Side-chain changes in a minibinder against an archaeal protein

The binder covered a surface built from a cysteine-containing loop, the helices around it, and a neighboring set of strands and loops. That surface belonged to a gamma-butyrobetaine hydroxylase-like N-terminal domain-containing protein from Archaea. The binder was a minibinder of 79 residues, with three helices followed by a long tail.

Target sequence: MDASDSLTDLERGKEDCVMRFADDQAFRVDYLEIRLTCPCAKCGPRQENEQRIIEFREEVMRLRLDKPKAELVGRYGLRFSWPSGCSSGIFSFPLLRGVCEEKGTLLG

Starting binder sequence: SLDPEEHQIAAFKEYAKSGESKALIDEFVATINQILASDSKKELDRLYDKGMALEHQLDKLIAKDNGLDYEAGNGSLNQ

Folding the sequences together gives this model.
Amino acid sequence: MDASDSLTDLERGKEDCVMRFADDQAFRVDYLEIRLTCPCAKCGPRQENEQRIIEFREEVMRLRLDKPKAELVGRYGLRFSWPSGCSSGIFSFPLLRGVCEEKGTLLG
Amino acid sequence: SLDPEEHQIAAFKEYAKSGESKALIDEFVATINQILASDSKKELDRLYDKGMALEHQLDKLIAKDNGLDYEAGNGSLNQ
């Protein structure tokens, strides 16, 4: 794990959050975009299957994802406690950085 | 695009310290591969349950490997 990928601050809004990393870059990102990248054994394989990803995305779009609780896991990731649906996924800091870069907005 | 499964497996491998946790990673990877190869809804439901159980066990063992208490949480990022 690149040390610059370590998460240093999380500011939870209702439908999005601000993530700040060890290199002082901060991103605003929707919880939906984070949840779509859930790495758990139920979600991860569906994202790698073109026939199943459409159904997966539709299921996620129906979830309530507002203002989840967040807890650190070890020194490498976050677990979110989503208001609805499965909350088992642990999002590594490199994964969260990737979500932020691909789907988030860099704050200036 | 992102590959969340690759990120999950990489995290397990980086932070697993014990022989027990490393062996469970092998079983988890095998289960994921079976999920990816299956077209049966009934078999997929079983494999999902197995994968989720292995993942839960791995989360606990890897926290222990790193001197952390899984049940108490590992801290929170507060506002």

All structures and shifts in binding described here came from prediction rather than measurement. Each candidate carried one change to the working design, meaning the best binder up to that point, and was compared with it.

1. The D3S variant showed far better predicted binding. Asp3, just ahead of the binder's first helix, had held a negative charge close to the target's Glu48. Serine formed a hydrogen bond with that glutamate instead. Trading repulsion for a polar partner probably explained the gain, which came even though binder Tyr70 lost a hydrogen bond to target Arg79. D3S entered the working design.

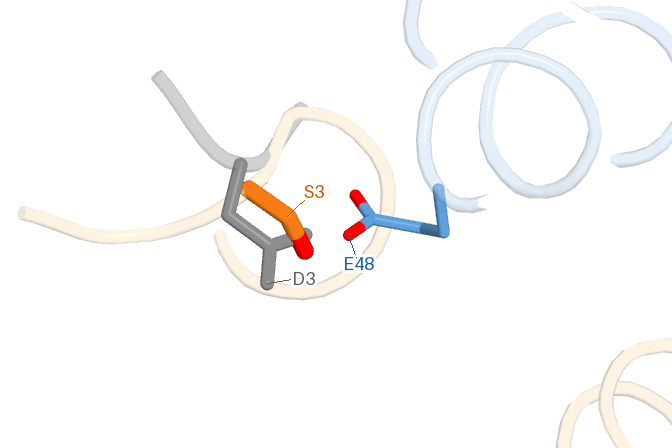
D3S beside target Glu48, with the old side chain in gray, the new one in orange and the target in blue. Throughout, dashed lines are the polar contacts of just the one model drawn; only those that persist from model to model count as bonds in the text.

2. With the working design as the baseline, L68V raised the predicted affinity. In the binder's tail, leucine and valine both rested against the target's Gly74. The shorter, branched side chain may have fitted more comfortably there, but the contacts alone did not account for the improvement. L68V was carried forward alongside D3S.

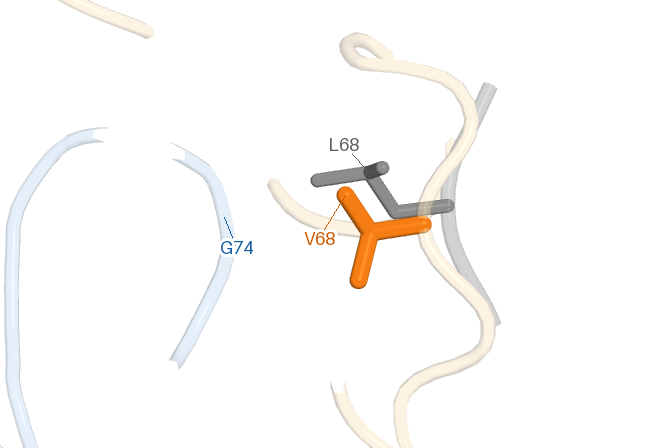
L68V beside target Gly74.

3. Versus the working design, L77Y was predicted to bind about equally well. Leu77, near the tip of the binder's tail, lay against target Leu7, Leu10 and Leu72. Tyrosine left Leu7, reached target Asp9 and Leu78, and made backbone hydrogen bonds to target Arg12 and Ala70. The extra contacts brought no clear advantage, and leucine stayed.

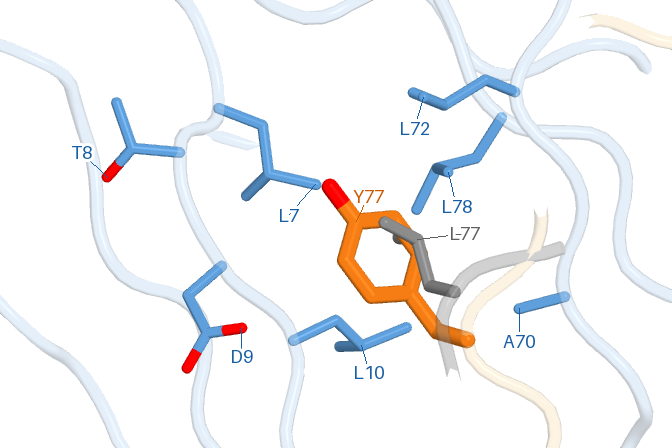
L77Y among target Leu7, Asp9, Leu10, Ala70, Leu72 and Leu78.

4. In the E55M variant, the modelled interaction with the target was greatly weakened. Glu55, in the binder's third helix, had pressed against target Cys40 and formed a hydrogen bond to the backbone of target Ala41. Methionine has similar reach but lacks the polar tip, a plausible cause of the loss. This candidate could not be placed reliably on the target, so its contacts were uncertain, and it was set aside.

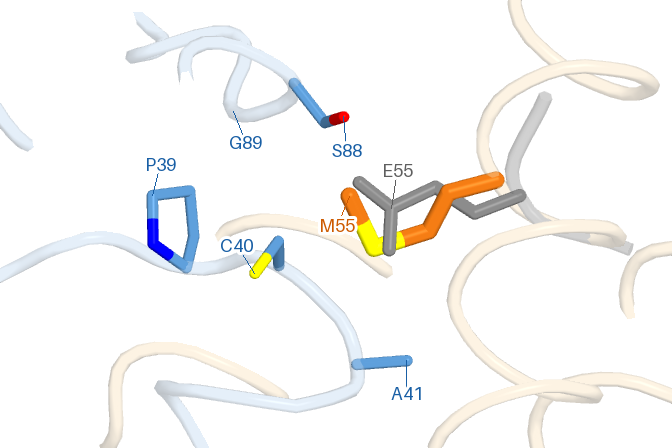
E55M laid onto the earlier design's pose, near target Pro39, Cys40, Ala41 and Ser88.

5. Taken on its own, E55A appeared to disfavor binding strongly in the prediction. Alanine made no lasting contact with the target, giving up both the packing and the hydrogen bond of Glu55. Binder Met52, a helical turn away, also lost its hold on target Cys40, Ala41 and Lys42, suggesting that the glutamate helped seat this part of the helix. Glu55 was retained.

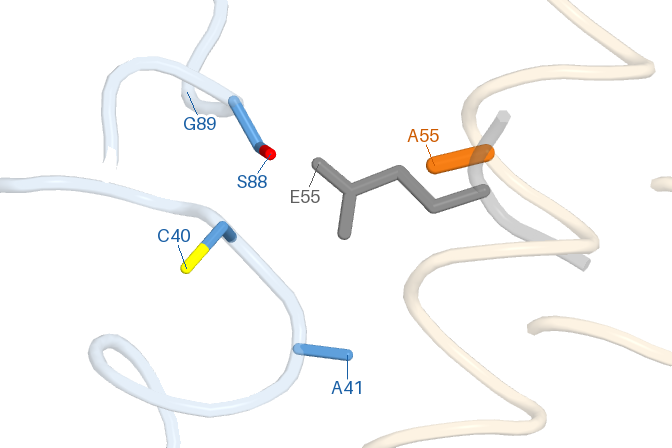
E55A near target Cys40, Ala41, Ser88 and Gly89.

6. Judged against the working design, M52E conferred diminished predicted binding. The methionine in the binder's third helix had lain across target Cys40, Ala41 and Lys42, whereas glutamate only grazed Ala41. More distant contacts with target Gln47, Leu72 and Arg79 also disappeared. A carboxylate, which favors water, was probably a poor substitute for flexible nonpolar packing, and the change was dropped.

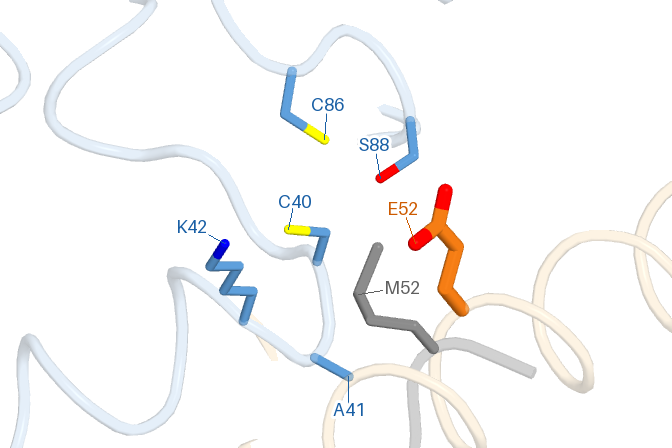
M52E near target Cys40, Ala41, Lys42, Cys86 and Ser88.

7. The S76A variant showed essentially unchanged binding in the model. Ser76 in the binder's tail only brushed target Ala70, and alanine made similarly faint contact with target Ala70 and Glu71. The hydroxyl therefore seemed to contribute little. Binder Ser3 lost its hydrogen bond to target Glu48 without an evident penalty, hinting that D3S had helped chiefly by removing a charge. Ser76 remained.

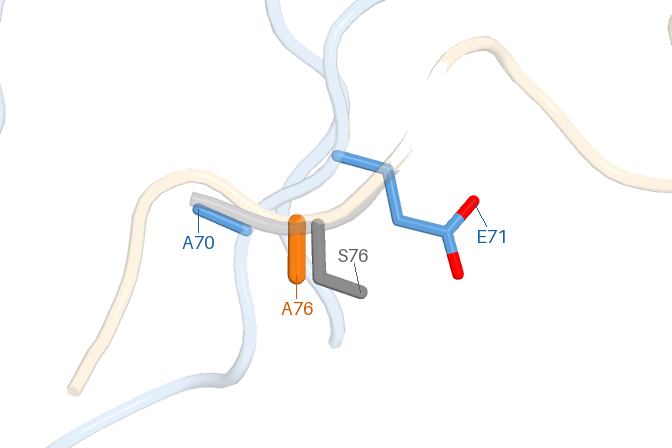
S76A beside target Ala70 and Glu71.

8. Relative to the working design, L36F sharply lowered the computed affinity. Leu36, in the binder's second helix, sat against target Pro45 and Glu48, and phenylalanine touched the same pair. Elsewhere, binder Asn74 lost a hydrogen bond to the backbone of target Gly74. The rigid ring may have disturbed how the binder sat, although the contacts did not explain so large a loss. Leucine was kept.

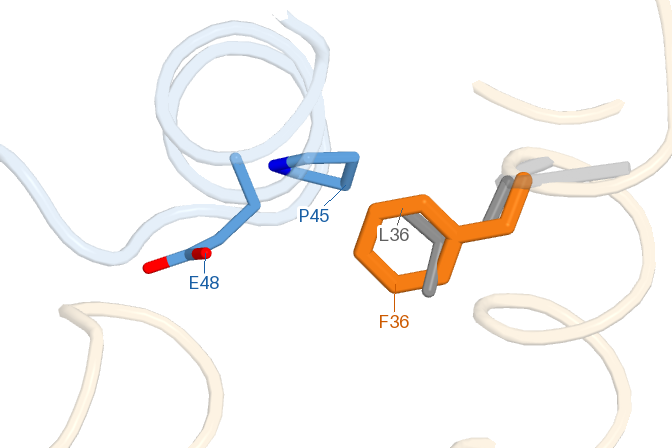
L36F beside target Pro45 and Glu48.

9. Compared with the working design, Y70D was expected to bind far worse. Tyr70 in the binder's tail had formed a hydrogen bond to target Arg79 through its backbone, which aspartate could in principle also do. Yet no dependable arrangement of the complex emerged, leaving the cause uncertain. The aromatic ring may have helped shape the tail, and it stayed in the working design.

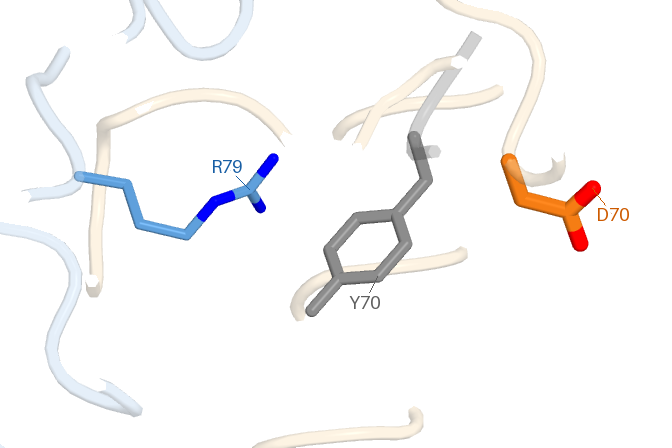
Y70D laid onto the earlier design's pose, beside target Arg79.

10. In the M52A variant, the predicted interaction was weakened. Alanine scarcely reached target Ala41 and Lys42 and no longer met Cys40. A new hydrogen bond from binder Ser76 to the backbone of target Ala70 did not compensate. Because alanine introduced no charge, lost packing seemed the likeliest cause shared with M52E. The change was not adopted.

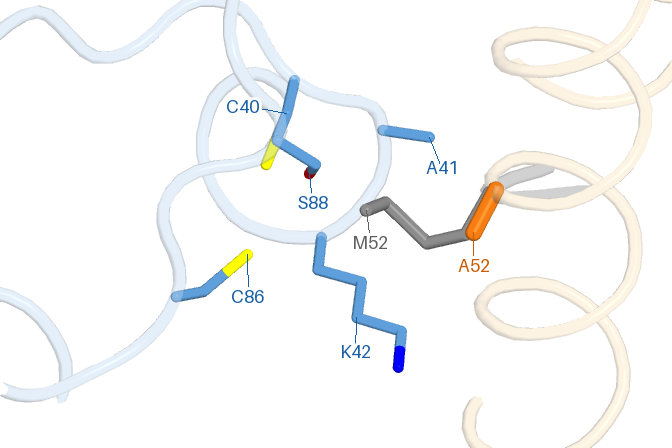
M52A near target Cys40, Ala41, Lys42, Cys86 and Ser88.

11. By itself, G73D appeared roughly neutral for computed binding. The glycine in the binder's tail had only skimmed target Leu72, while aspartate formed a hydrogen bond to that residue's backbone and leaned on target Glu71. The tail gained contacts with target Thr8, Asp9 and Leu10, but binder Asn74 and Gly75 gave up hydrogen bonds. These shifts apparently offset one another, and Gly73 stayed.

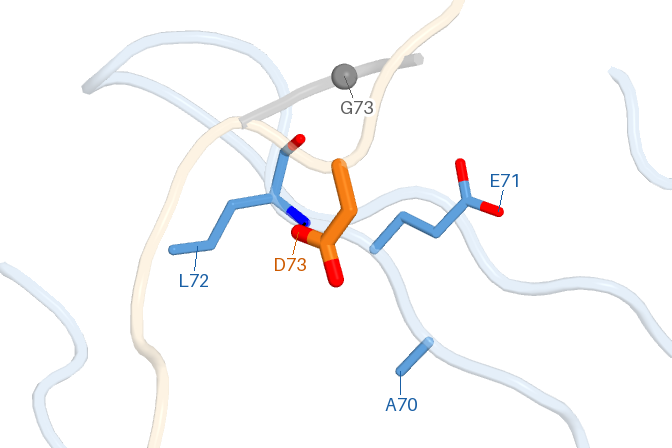
G73D beside target Ala70, Glu71 and Leu72.

12. Set against the working design, E55D conferred much poorer predicted binding. Aspartate preserved the charge and the hydrogen bond to the backbone of target Ala41 but, being one methylene shorter, no longer nestled against Cys40. A new contact between binder Gln8 and target Pro39 did not rescue it. Side-chain length thus seemed to matter here, and the candidate was discarded.

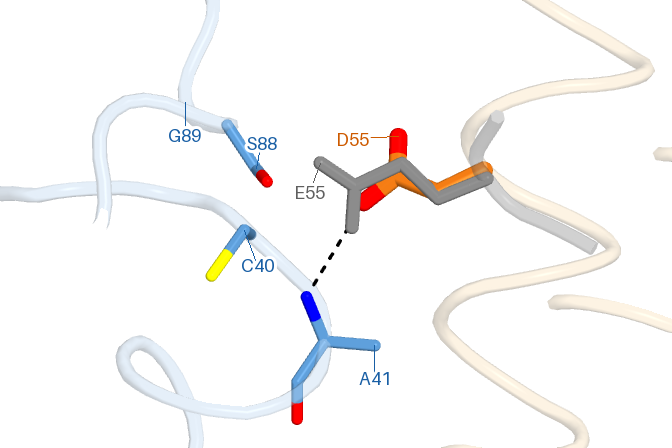
E55D near target Cys40, Ala41, Ser88 and Gly89.

13. The Q79N variant showed about the same predicted binding. The binder's terminal glutamine had made glancing contact with target Leu10 and Arg12, and asparagine was just as loosely associated with target Glu11, Arg12 and Lys67. Neither amide seemed to bear much of the interaction, so the working design was left as it was.

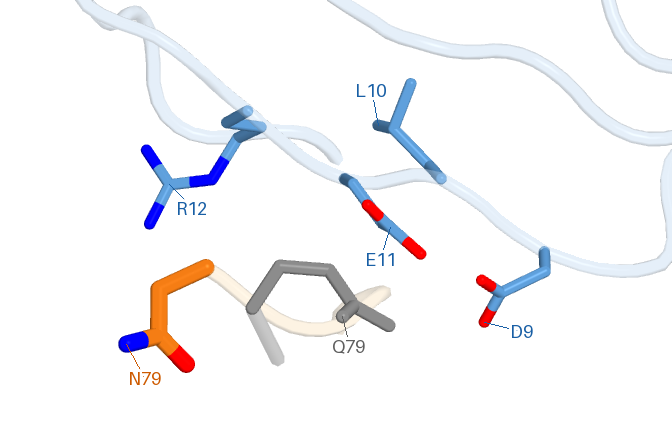
Q79N near target Asp9, Leu10, Glu11 and Arg12.

14. With the working design as the reference, E55Q kept the modelled affinity near baseline. Glutamine retained both the packing against target Cys40 and the hydrogen bond to the Ala41 backbone, while some tail contacts shifted. Read together with methionine, alanine and aspartate, this suggested that binder position 55 needed a polar group at glutamate's reach, with the charge optional. Glu55 remained in place.

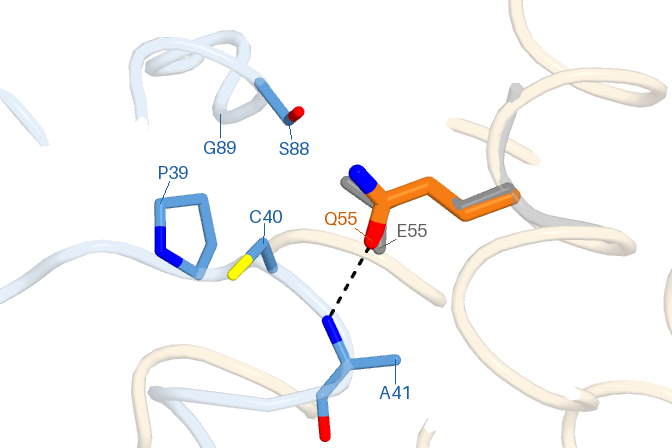
E55Q near target Pro39, Cys40, Ala41, Ser88 and Gly89.

15. Versus the working design, S38A was computed to bind far worse. In the loop between the binder's second and third helices, both residues made a backbone hydrogen bond to target Arg52. Binder Leu36 lost contact with target Glu48, while binder Ser3 and Tyr70 gained some packing. These differences did not explain the large drop. Serine can stabilize a turn through its hydroxyl and may have done so here, and it was retained.

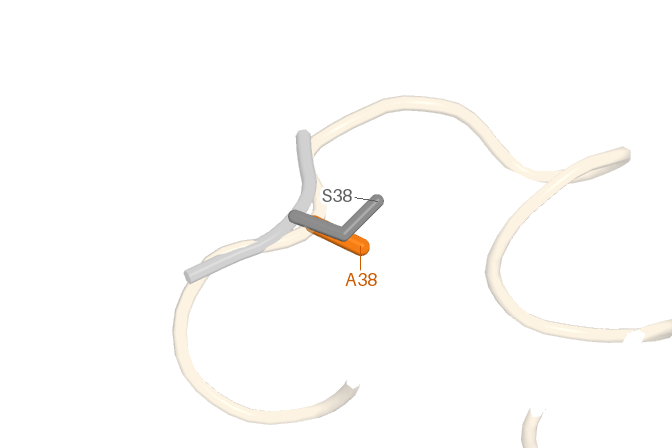
S38A in close-up, with no target residue near enough to be drawn.

16. In the L77I variant, the predicted interaction was largely preserved. Isoleucine stayed against target Leu7 and Leu10 and exchanged Leu72 for Thr8 and Asp9. The tail's backbone bonding moved in step: binder Asn74 and Gly75 released target Leu72, and binder Asn78 paired with target Leu10. As with L77Y, the tail seemed to have an alternative arrangement of similar worth. Leu77 stayed.

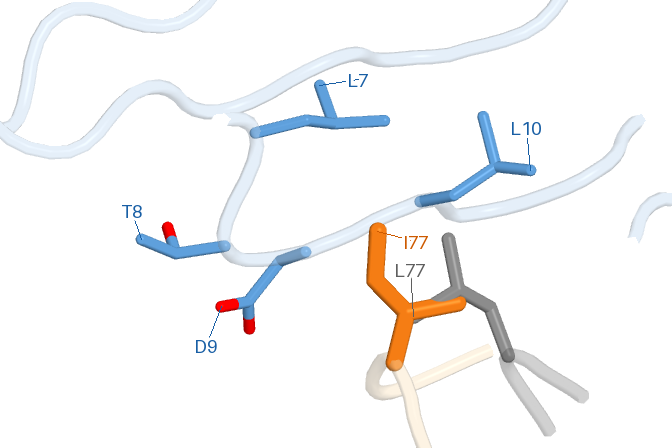
L77I with the old binder laid onto the new pose, beside target Leu7, Thr8, Asp9 and Leu10.

17. Considered alone, M52V appeared to disfavor binding in the model. Valine, although nonpolar, made only faint contact with target Ala41 and Lys42 and missed Cys40. The tail gained hydrogen bonds to target Arg12 and Arg79 but lost those made by binder Asn74. Like glutamate and alanine, valine probably lacked the long nonpolar chain needed to cover the target loop, and methionine was kept.

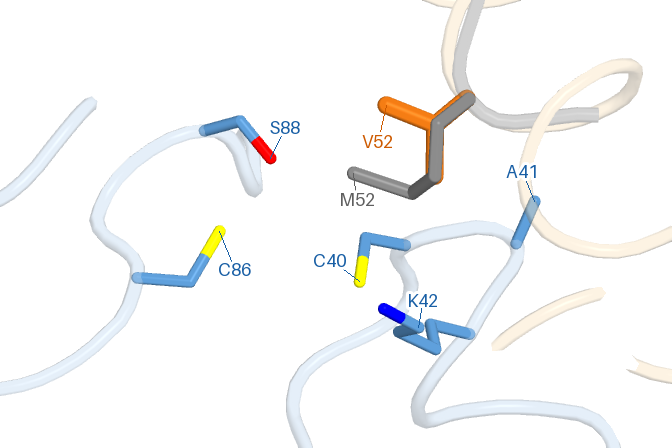
M52V near target Cys40, Ala41, Lys42, Cys86 and Ser88.

18. Judged against the working design, E5I conferred improved predicted binding. Glu5, in the binder's first helix, had rested on target Gly44 and Glu48, bringing two carboxylates close together. Isoleucine kept both contacts without the charge. As with D3S, relief of repulsion near target Glu48 was the likely benefit, and E5I joined the working design.

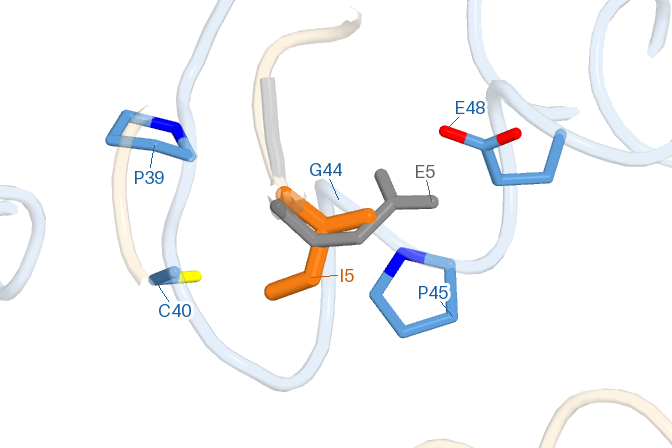
E5I near target Pro39, Cys40, Gly44, Pro45 and Glu48.

The best design of the series combined D3S, E5I and L68V. It was predicted to bind far better than the starting design, and its interface was modelled with confidence.

Final binder sequence: SLSPIEHQIAAFKEYAKSGESKALIDEFVATINQILASDSKKELDRLYDKGMALEHQLDKLIAKDNGVDYEAGNGSLNQ

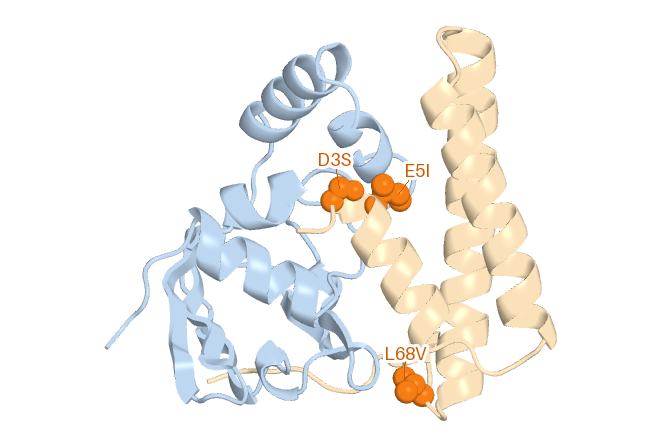
The whole final complex, with the target in pale blue, the binder in pale orange and the side chains that differ from the start as orange spheres.

Overall, the predictions favored a binder that fitted closely over the target's Cys40 to Lys42 loop and kept negative charge away from target Glu48. At the loop, binder position 55 called for glutamate or glutamine, long enough to pack and able to form a hydrogen bond with the target backbone. Position 52 did best with methionine, and shorter or acidic replacements fared worse. Near target Glu48, uncharged serine at binder position 3 and isoleucine at position 5 were preferred to acids.

The predictions also favored keeping the binder's Leu36, Ser38 and Tyr70, where phenylalanine, alanine and aspartate, respectively, were very costly for less certain reasons. Valine was preferred to leucine at binder position 68. The far end of the tail lay along the target's leucine-rich patch but tolerated the changes tried at positions 73, 76, 77 and 79, and added contacts there did not translate into better predicted binding.